# Minibinder design against a DUF4440 domain-containing protein

The target was a DUF4440 domain-containing protein from Pseudoroseomonas aestuarii.

Target sequence: MPRIVGRPRRHGQPAGLCGPHRNTLLYQNMLHPREAPMRDAAARQAMDEVNRIFEEQVVGQGRFEALDQVYTRDALILPPGGEAVQGLEAIRAFWQQAARSLGVTACRLRPFETTILGEMACEVARGEIVTGSATIPIQYVVLWKCGDGGWKWHRDIWNTSA

Starting binder: GDEEIRKKFEEMLKKIRERARELIKRGFSDPKVIAQILFFRFYMELGEPPSPELAKEMLKELEKEVEKVLKER

A model of the two together, with the target as the first chain:
Amino acid sequence: MPRIVGRPRRHGQPAGLCGPHRNTLLYQNMLHPREAPMRDAAARQAMDEVNRIFEEQVVGQGRFEALDQVYTRDALILPPGGEAVQGLEAIRAFWQQAARSLGVTACRLRPFETTILGEMACEVARGEIVTGSATIPIQYVVLWKCGDGGWKWHRDIWNTSA
Amino acid sequence: GDEEIRKKFEEMLKKIRERARELIKRGFSDPKVIAQILFFRFYMELGEPPSPELAKEMLKELEKEVEKVLKER
């Protein structure tokens, strides 16, 4: 009988925890509208931790193996006019080459809009890339997915600014 | 499959100018960024992902529609 005592709220749910057994989108939409803002806050916190791993470990320390904690296993980088970068191995090589080519020493990510729907989210952010003596402002859009390893970047669509 | 996703996309396109204007009003000005936001919002409502080829086509169509809305200003 213990499973029906379901009132517990998971304040600060552990990063990476994803939830239900069923069709998650339908379940999220039908369950408890009041609880969605609490799950959204926990999701935002988990996503902030992932962004910090990218900023500090990947870029700041050059630890590109930490991209396994940032991207989903089947993630894609989708350039609008270029070839897709498929999967963690190719994505790791992509970022290693980009960091080396641009001389990146730091990156700052500042999300300002996040739309969460079930186990997916769209994040719009500003940020900065620091190269040598220059600081280059950026803006980007990322689709997140929450899976077995928690919230991670799932689709990263690049474009050239006009 | 892609055929079913295309049909849903055509329905979403009927509302695209209004949705693009909402983003422009919020300060977005890059048609590629606006198109990507609109595409991902659509993507999140699908039960299956589009193929990479269809995704590129839909993004191009969205960008063209957003450019039209931006030119109206």
């Amino acid at each position: 009988m213990p499973r029906i005592v379901g009132r517990p709220r998971r304040h600060g749910q552990p990063a990476g925890l994803c939830g239900p057994h069923r069709n998650t989108l339908l379940y999220q939409n039908m369950l408890h509208p009041r609880e969605a803002p609490m799950r959204d806050a926990a999701a935002r916190q988990a996503m902030d931790e992932v962004n910090r791993i990218f900023e500090e470990q990947v870029v700041g320390q050059g630890r590109f193996e930490a991209l396994d904690q940032v991207y989903t296993r089947d993630a894609l980088i989708l350039p609008p006019g270029g070839e897709a970068v498929q999967g963690l191995e190719a994505i790791r090589a992509f970022w290693q080459q980009a960091a080396r080519s641009l001389g990146v020493t730091a990156c700052r990510l500042r999300p300002f809009e996040t739309t969460i729907l079930g186990e997916m989210a769209c994040e719009v952010a500003r940020g900065e890339i620091v190269t040598g003596s220059a600081t280059i402002p950026i803006q980007y859009v990322v689709l997140w997915k929450c899976g077995d390893g928690g919230w991670k970047w799932h689709r990263d669509i690049w474009n050239t600014s006009a | 499959g892609d055929e079913e996703i295309r049909k849903k996309f055509e329905e979403m396109l009927k509302k695209i100018r209004e949705r693009a204007r909402e983003l422009i009003k919020r300060g977005f000005s890059d048609p590629k960024v606006i198109a990507q936001i609109l595409f991902f919002r659509f993507y999140m409502e699908l039960g299956e992902p589009p193929s990479p080829e269809l995704a590129k086509e839909m993004l191009k169509e969205l960008e063209k529609e957003v450019e039209k809305v931006l030119k109206e200003r």

All structures and binding effects here were computed and would need experiments to confirm them.

## Helix 2 and the target's strands

Predicted engagement of the target by the M44→F/L46→F variant waned sharply. The binder's M44, on helix 2, had packed against target L117, M120, A121, C122 and L143, while its L46 had no steady contact. The variant could not be placed reliably. A rigid ring may have fitted worse than flexible methionine, but neither replacement was tested alone.

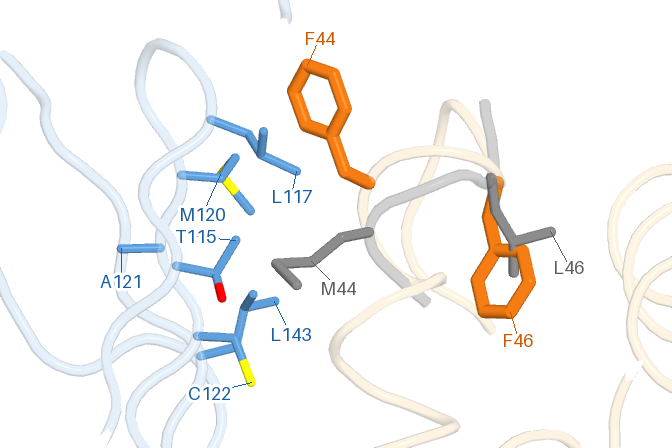
M44→F/L46→F near target L117, M120, C122 and L143, with old side chains gray, new ones orange and target residues blue. In every panel, a dashed line is a polar contact in that particular model; only those that persist from model to model count as bonds in the text.

Per the model, binding after I37→K/Y43→M moved far below that of the current lead, still the starting binder. Binder I37 had rested on target V124 and V141, and Y43 on M120 and L143. No dependable pose emerged. Putting a charge against valines was plausibly costly, as was losing the ring.

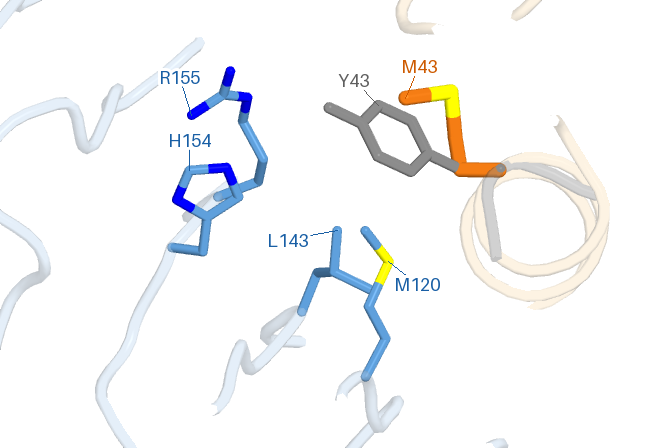
Y43→M, laid onto the earlier pose, with target M120, L143, H154 and R155.

Next to the current lead, the V33→I/Q36→H variant was predicted to bind much better. On helix 2, V33 had only grazed target V141 and N159, whereas the longer I33 packed against Q139, I157 and W158. H36 kept Q36's contact with target I157 but lost V141 and the hydrogen bond to N159. The pose shifted, and binder D30 now bonded to N159, while binder R26 gained a backbone hydrogen bond to target R126. Fuller packing and the new seating may both have helped. Both replacements were carried forward.

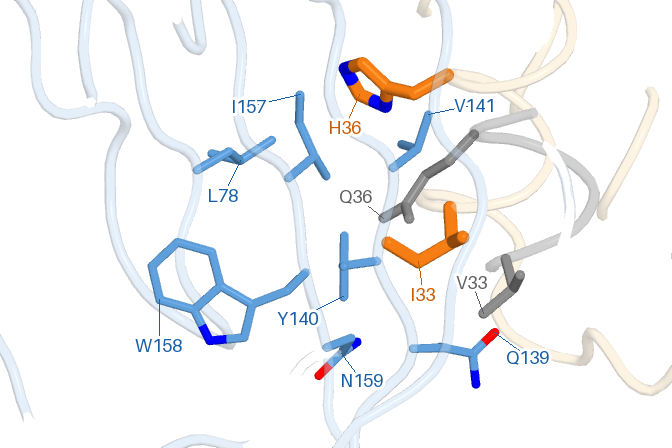
V33→I/Q36→H with target Q139, V141, I157, W158 and N159.

## Helix 1, the loop and the aromatic contacts

Given R26→W/Y43→W, the binder was expected to bind far worse. R26, on helix 1, had packed on target F112 and formed a salt bridge with E113, while Y43 lay on target M120 and L143. With no trustworthy pose for the variant, the contacts could not show which bulky indole was responsible.

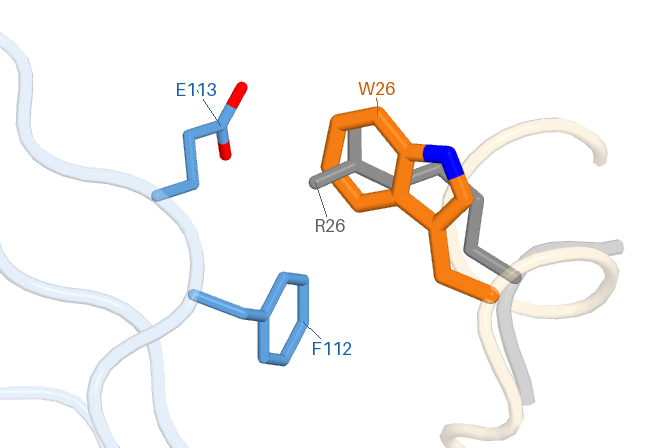
R26→W with target F112 and E113.

Computed engagement by the F28→L/F40→V variant fell steeply. The loop residue F28 had covered target F112, V124 and Q139, but L28 made no lasting contact. On helix 2, V40 retained target C122 and L143 yet missed V141, R155 and I157, which F40 had reached. The smaller side chains apparently left too much surface uncovered.

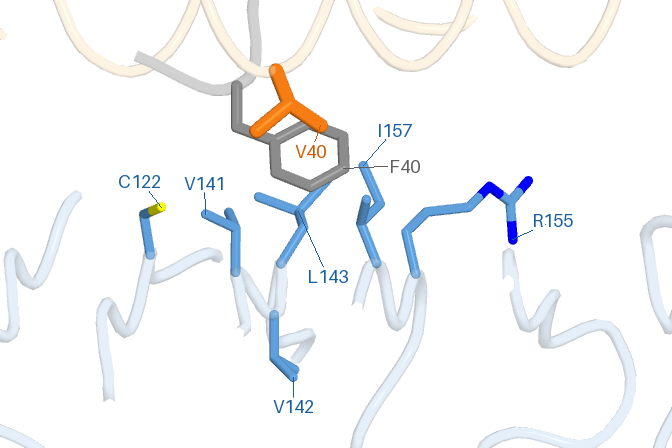
F40→V with target C122, V141, L143, R155 and I157.

After K32→N/M44→F, modelled binding moved downward. Binder K32, on helix 2, had lain against target L78 and I157, and the shorter N32 only brushed I157. F44 kept methionine's partners and added target L117, but binder F40 lost R155 and Y43 lost L143. New hydrogen bonds from the loop to target Q139 evidently did not compensate.

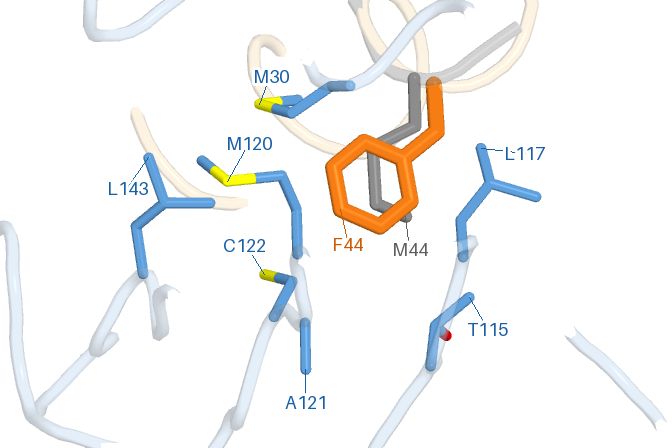
M44→F, with the old binder laid onto the new pose, beside target T115, L117, M120, C122 and L143.

The F39→Y/Y43→W variant bound better than the current lead in the prediction. Binder position 39 had no steady contact with either ring. W43 kept target M120 and L143 and extended to H154 and R155, suggesting that a broader ring suited this patch, although Y39 could have contributed indirectly. In hindsight, R26→W was the likelier culprit in the earlier tryptophan design. This variant became the current lead.

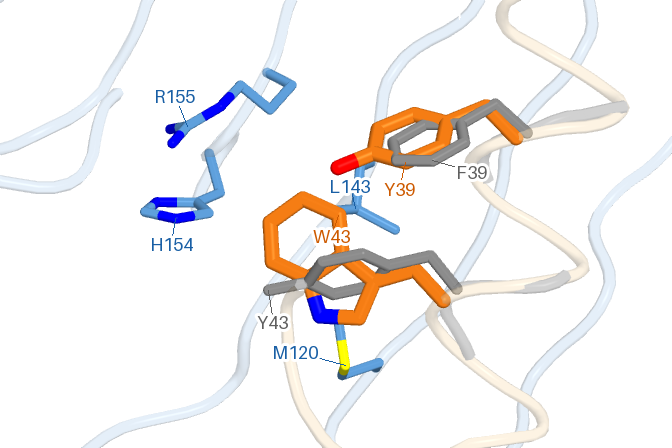
F39→Y/Y43→W with target M120, L143, H154 and R155.

## Around target E113

With R26→E/R41→T, the binder was expected to bind about as well as before. Both arginines had formed salt bridges with target E113, and both bridges disappeared. E26 kept the packing on target F112 and the backbone bond to R126, while T41 had no steady contact. Binder R19 took over pairing with E113, which may have offset the loss. The current lead was retained.

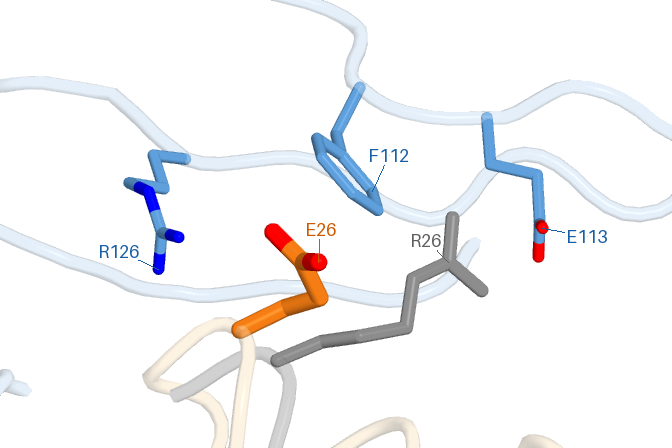
R26→E with target F112, E113 and R126.

Predicted engagement by the I37→V/R41→I variant waned. Binder V37 still touched target V124 and V141, with a smaller side chain. I41 traded the E113 salt bridge for packing on target T115 and C122. Thinner packing at 37 or a bridge lost without a substitute could explain the decline.

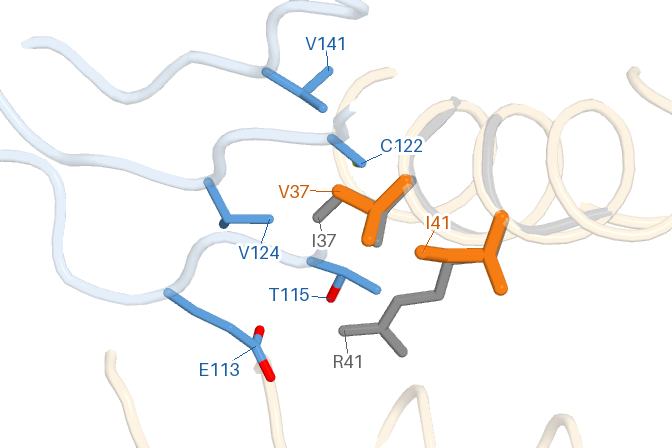
I37→V/R41→I with target E113, T115, C122, V124 and V141.

Per the model, R26→Y/H36→F moved binding downward. Binder Y26 preserved the contacts with target F112 and R126 but could not form a salt bridge with E113. F36 added target L78 to the I157 contact that H36 had made. The lost charge pair may have outweighed that gain, though the two effects were not separated.

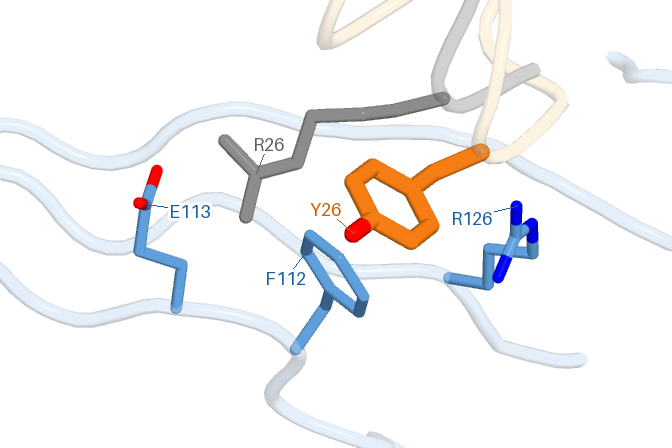
R26→Y with target F112, E113 and R126.

## The loop and the length of helix 2

Next to the current lead, the D30→N/M44→E variant was computed to bind far worse. The loop's D30 had hydrogen-bonded to target N159, and M44 had nestled among target T115, M120, A121, C122 and L143. The model found no convincing pose. A carboxylate in that largely nonpolar site was the more obvious suspect.

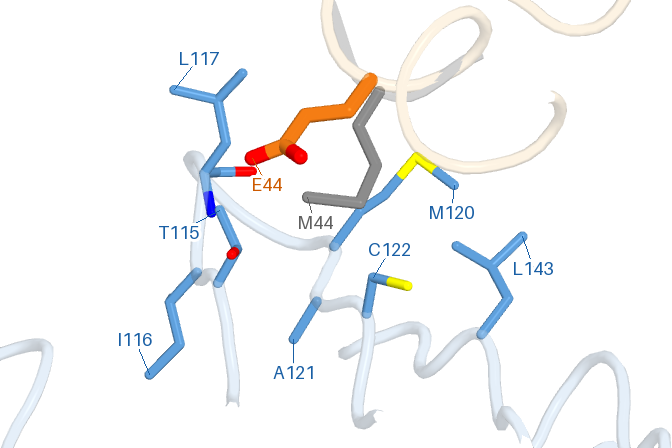
M44→E, laid onto the earlier pose, with target T115, M120, A121, C122 and L143.

Given D30→Q/K32→F, the binder was expected to bind worse. Q30 bonded to the backbone of target T160 instead of to N159. F32 added target I157 to lysine's L78 contact, while binder I33 lost Q139. The short aspartate may have positioned the loop better.

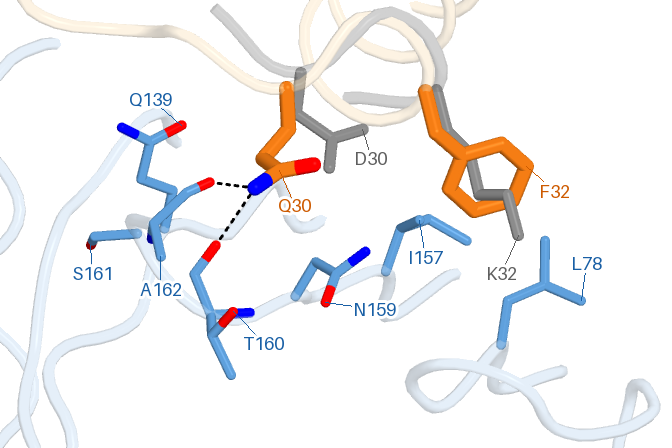
D30→Q/K32→F with target L78, Q139, I157, N159 and T160.

Modelled engagement by the G27→A/I37→M variant weakened. In the loop, G27 had scarcely met target R126, whereas A27 made a backbone hydrogen bond to it. M37 kept isoleucine's partners, target V124 and V141. These contacts did not explain the decline; losing glycine's backbone freedom or isoleucine's branched shape might have mattered.

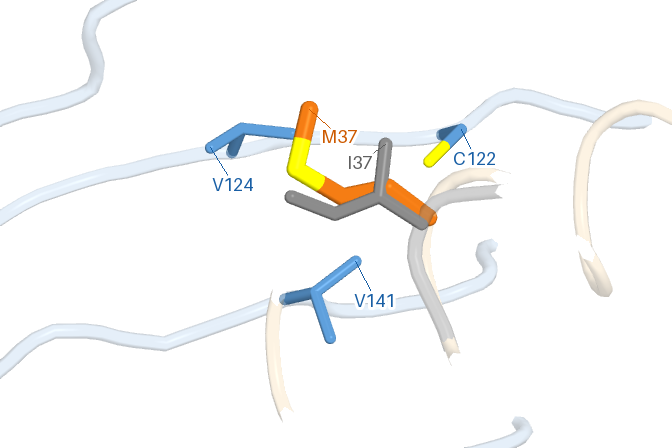
I37→M with target C122, V124 and V141.

After D30→E/M44→I, computed binding moved sharply downward. Binder E30 still touched target N159 but lost the hydrogen bond. I44 kept target T115, M120 and A121 while missing C122 and L143. Being hydrophobic seemed insufficient at 44 without methionine's reach, though the loop replacement may have shared the blame.

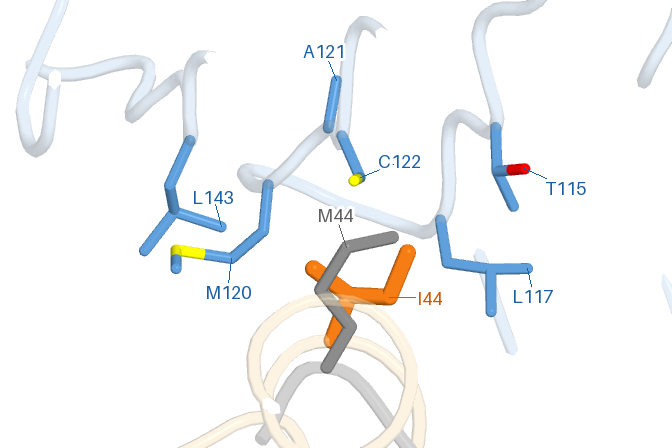
M44→I with target T115, M120, A121, C122 and L143.

The K32→R/F40→L variant was predicted to bind worse than the current lead. Binder R32 stayed on target L78 and added hydrogen bonds to the backbone of P79 and W158. L40 kept target V141 and L143 but gave up C122, R155 and I157, and binder M44 lost L143. As with valine, shrinking position 40 probably cost important packing.

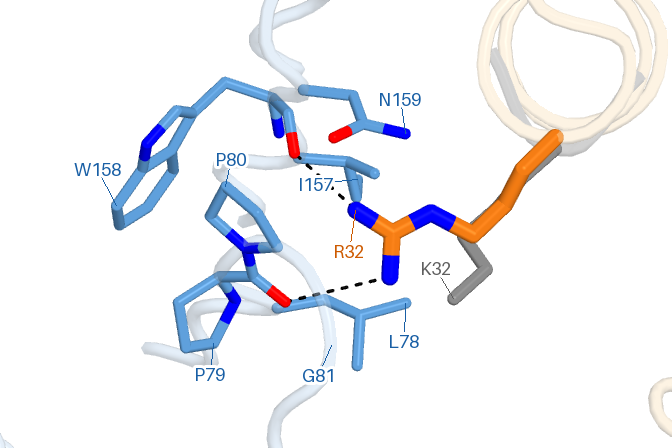
K32→R with target L78, P79, I157 and W158.

## Helices 1 and 2

With A20→V/I34→A, the binder was expected to bind better. Neither position 20 on helix 1 nor 34 on helix 2 touched the target steadily, before or after. Binder F28 gained contact with target R126, so altered packing within the binder may have adjusted the loop. Both replacements entered the current lead.

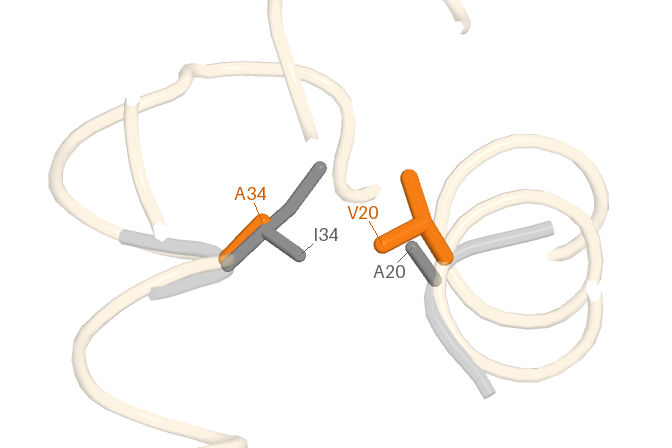
A20→V/I34→A, with no target residue close enough to be drawn.

Predicted engagement by the R26→G/M44→F variant dropped steeply. Binder G26 kept only the backbone bond to target R126, losing F112 and E113. F44 touched the same residues as methionine, but binder K32 lost its hydrogen bonds to the backbone of target L78, P79 and W158. The missing side chain at 26 and a ring that disturbed the seating were both plausible causes.

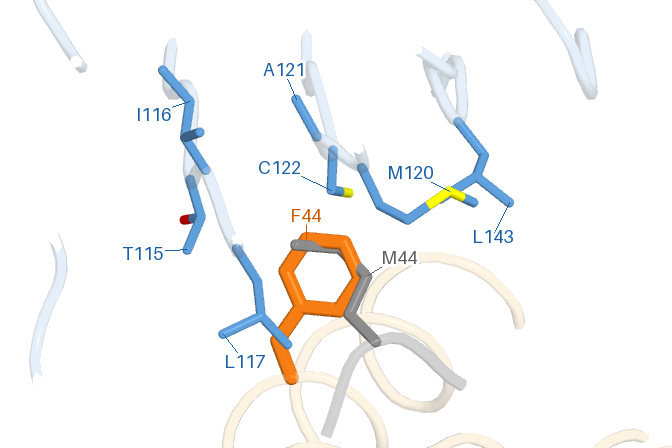
M44→F with target T115, L117, M120, C122 and L143.

## The complete interface

The best design overall carried A20→V/V33→I/I34→A/Q36→H/F39→Y/Y43→W. It had a confidently modelled interface and was predicted to bind far better than the starting binder.

Final binder: GDEEIRKKFEEMLKKIRERVRELIKRGFSDPKIAAHILYFRFWMELGEPPSPELAKEMLKELEKEVEKVLKER

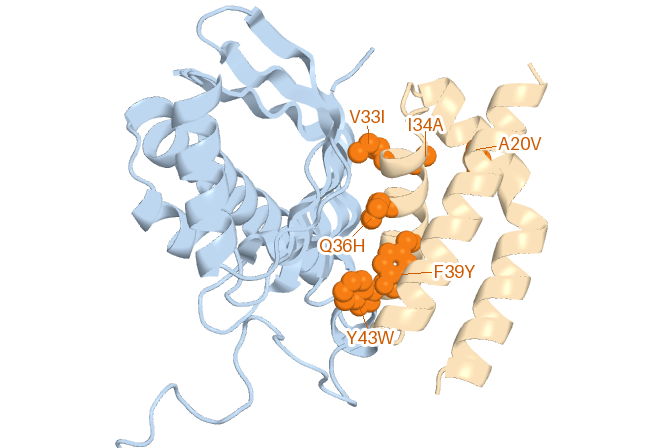
The whole final complex, with the target pale blue, the binder pale orange and side chains that differ from the start as orange spheres.

## What the target wanted

The predictions favored hydrophobic side chains from helix 2 spread across the target's strands: I33 on Q139, I157 and W158, branched I37 on V124 and V141, aromatic F40 between C122 and I157, broad W43 reaching H154 and R155, and flexible M44 among L117, M120, C122 and L143. Binder H36 rested on target I157, and the loop's F28 covered target F112 and V124.

Among polar contacts, they favored binder D30 bonded to target N159, a long K32 reaching the target backbone, and an arginine paired with target E113, though which arginine seemed negotiable.

Because replacements came in pairs, the warnings were inferences. The predictions argued against smaller side chains at binder positions 28 and 40, charge at 37 or 44, phenylalanine or isoleucine at 44, changes to D30, and aromatics or glycine at 26. Added contacts alone did not ensure better predicted binding, and positions away from the target could still matter.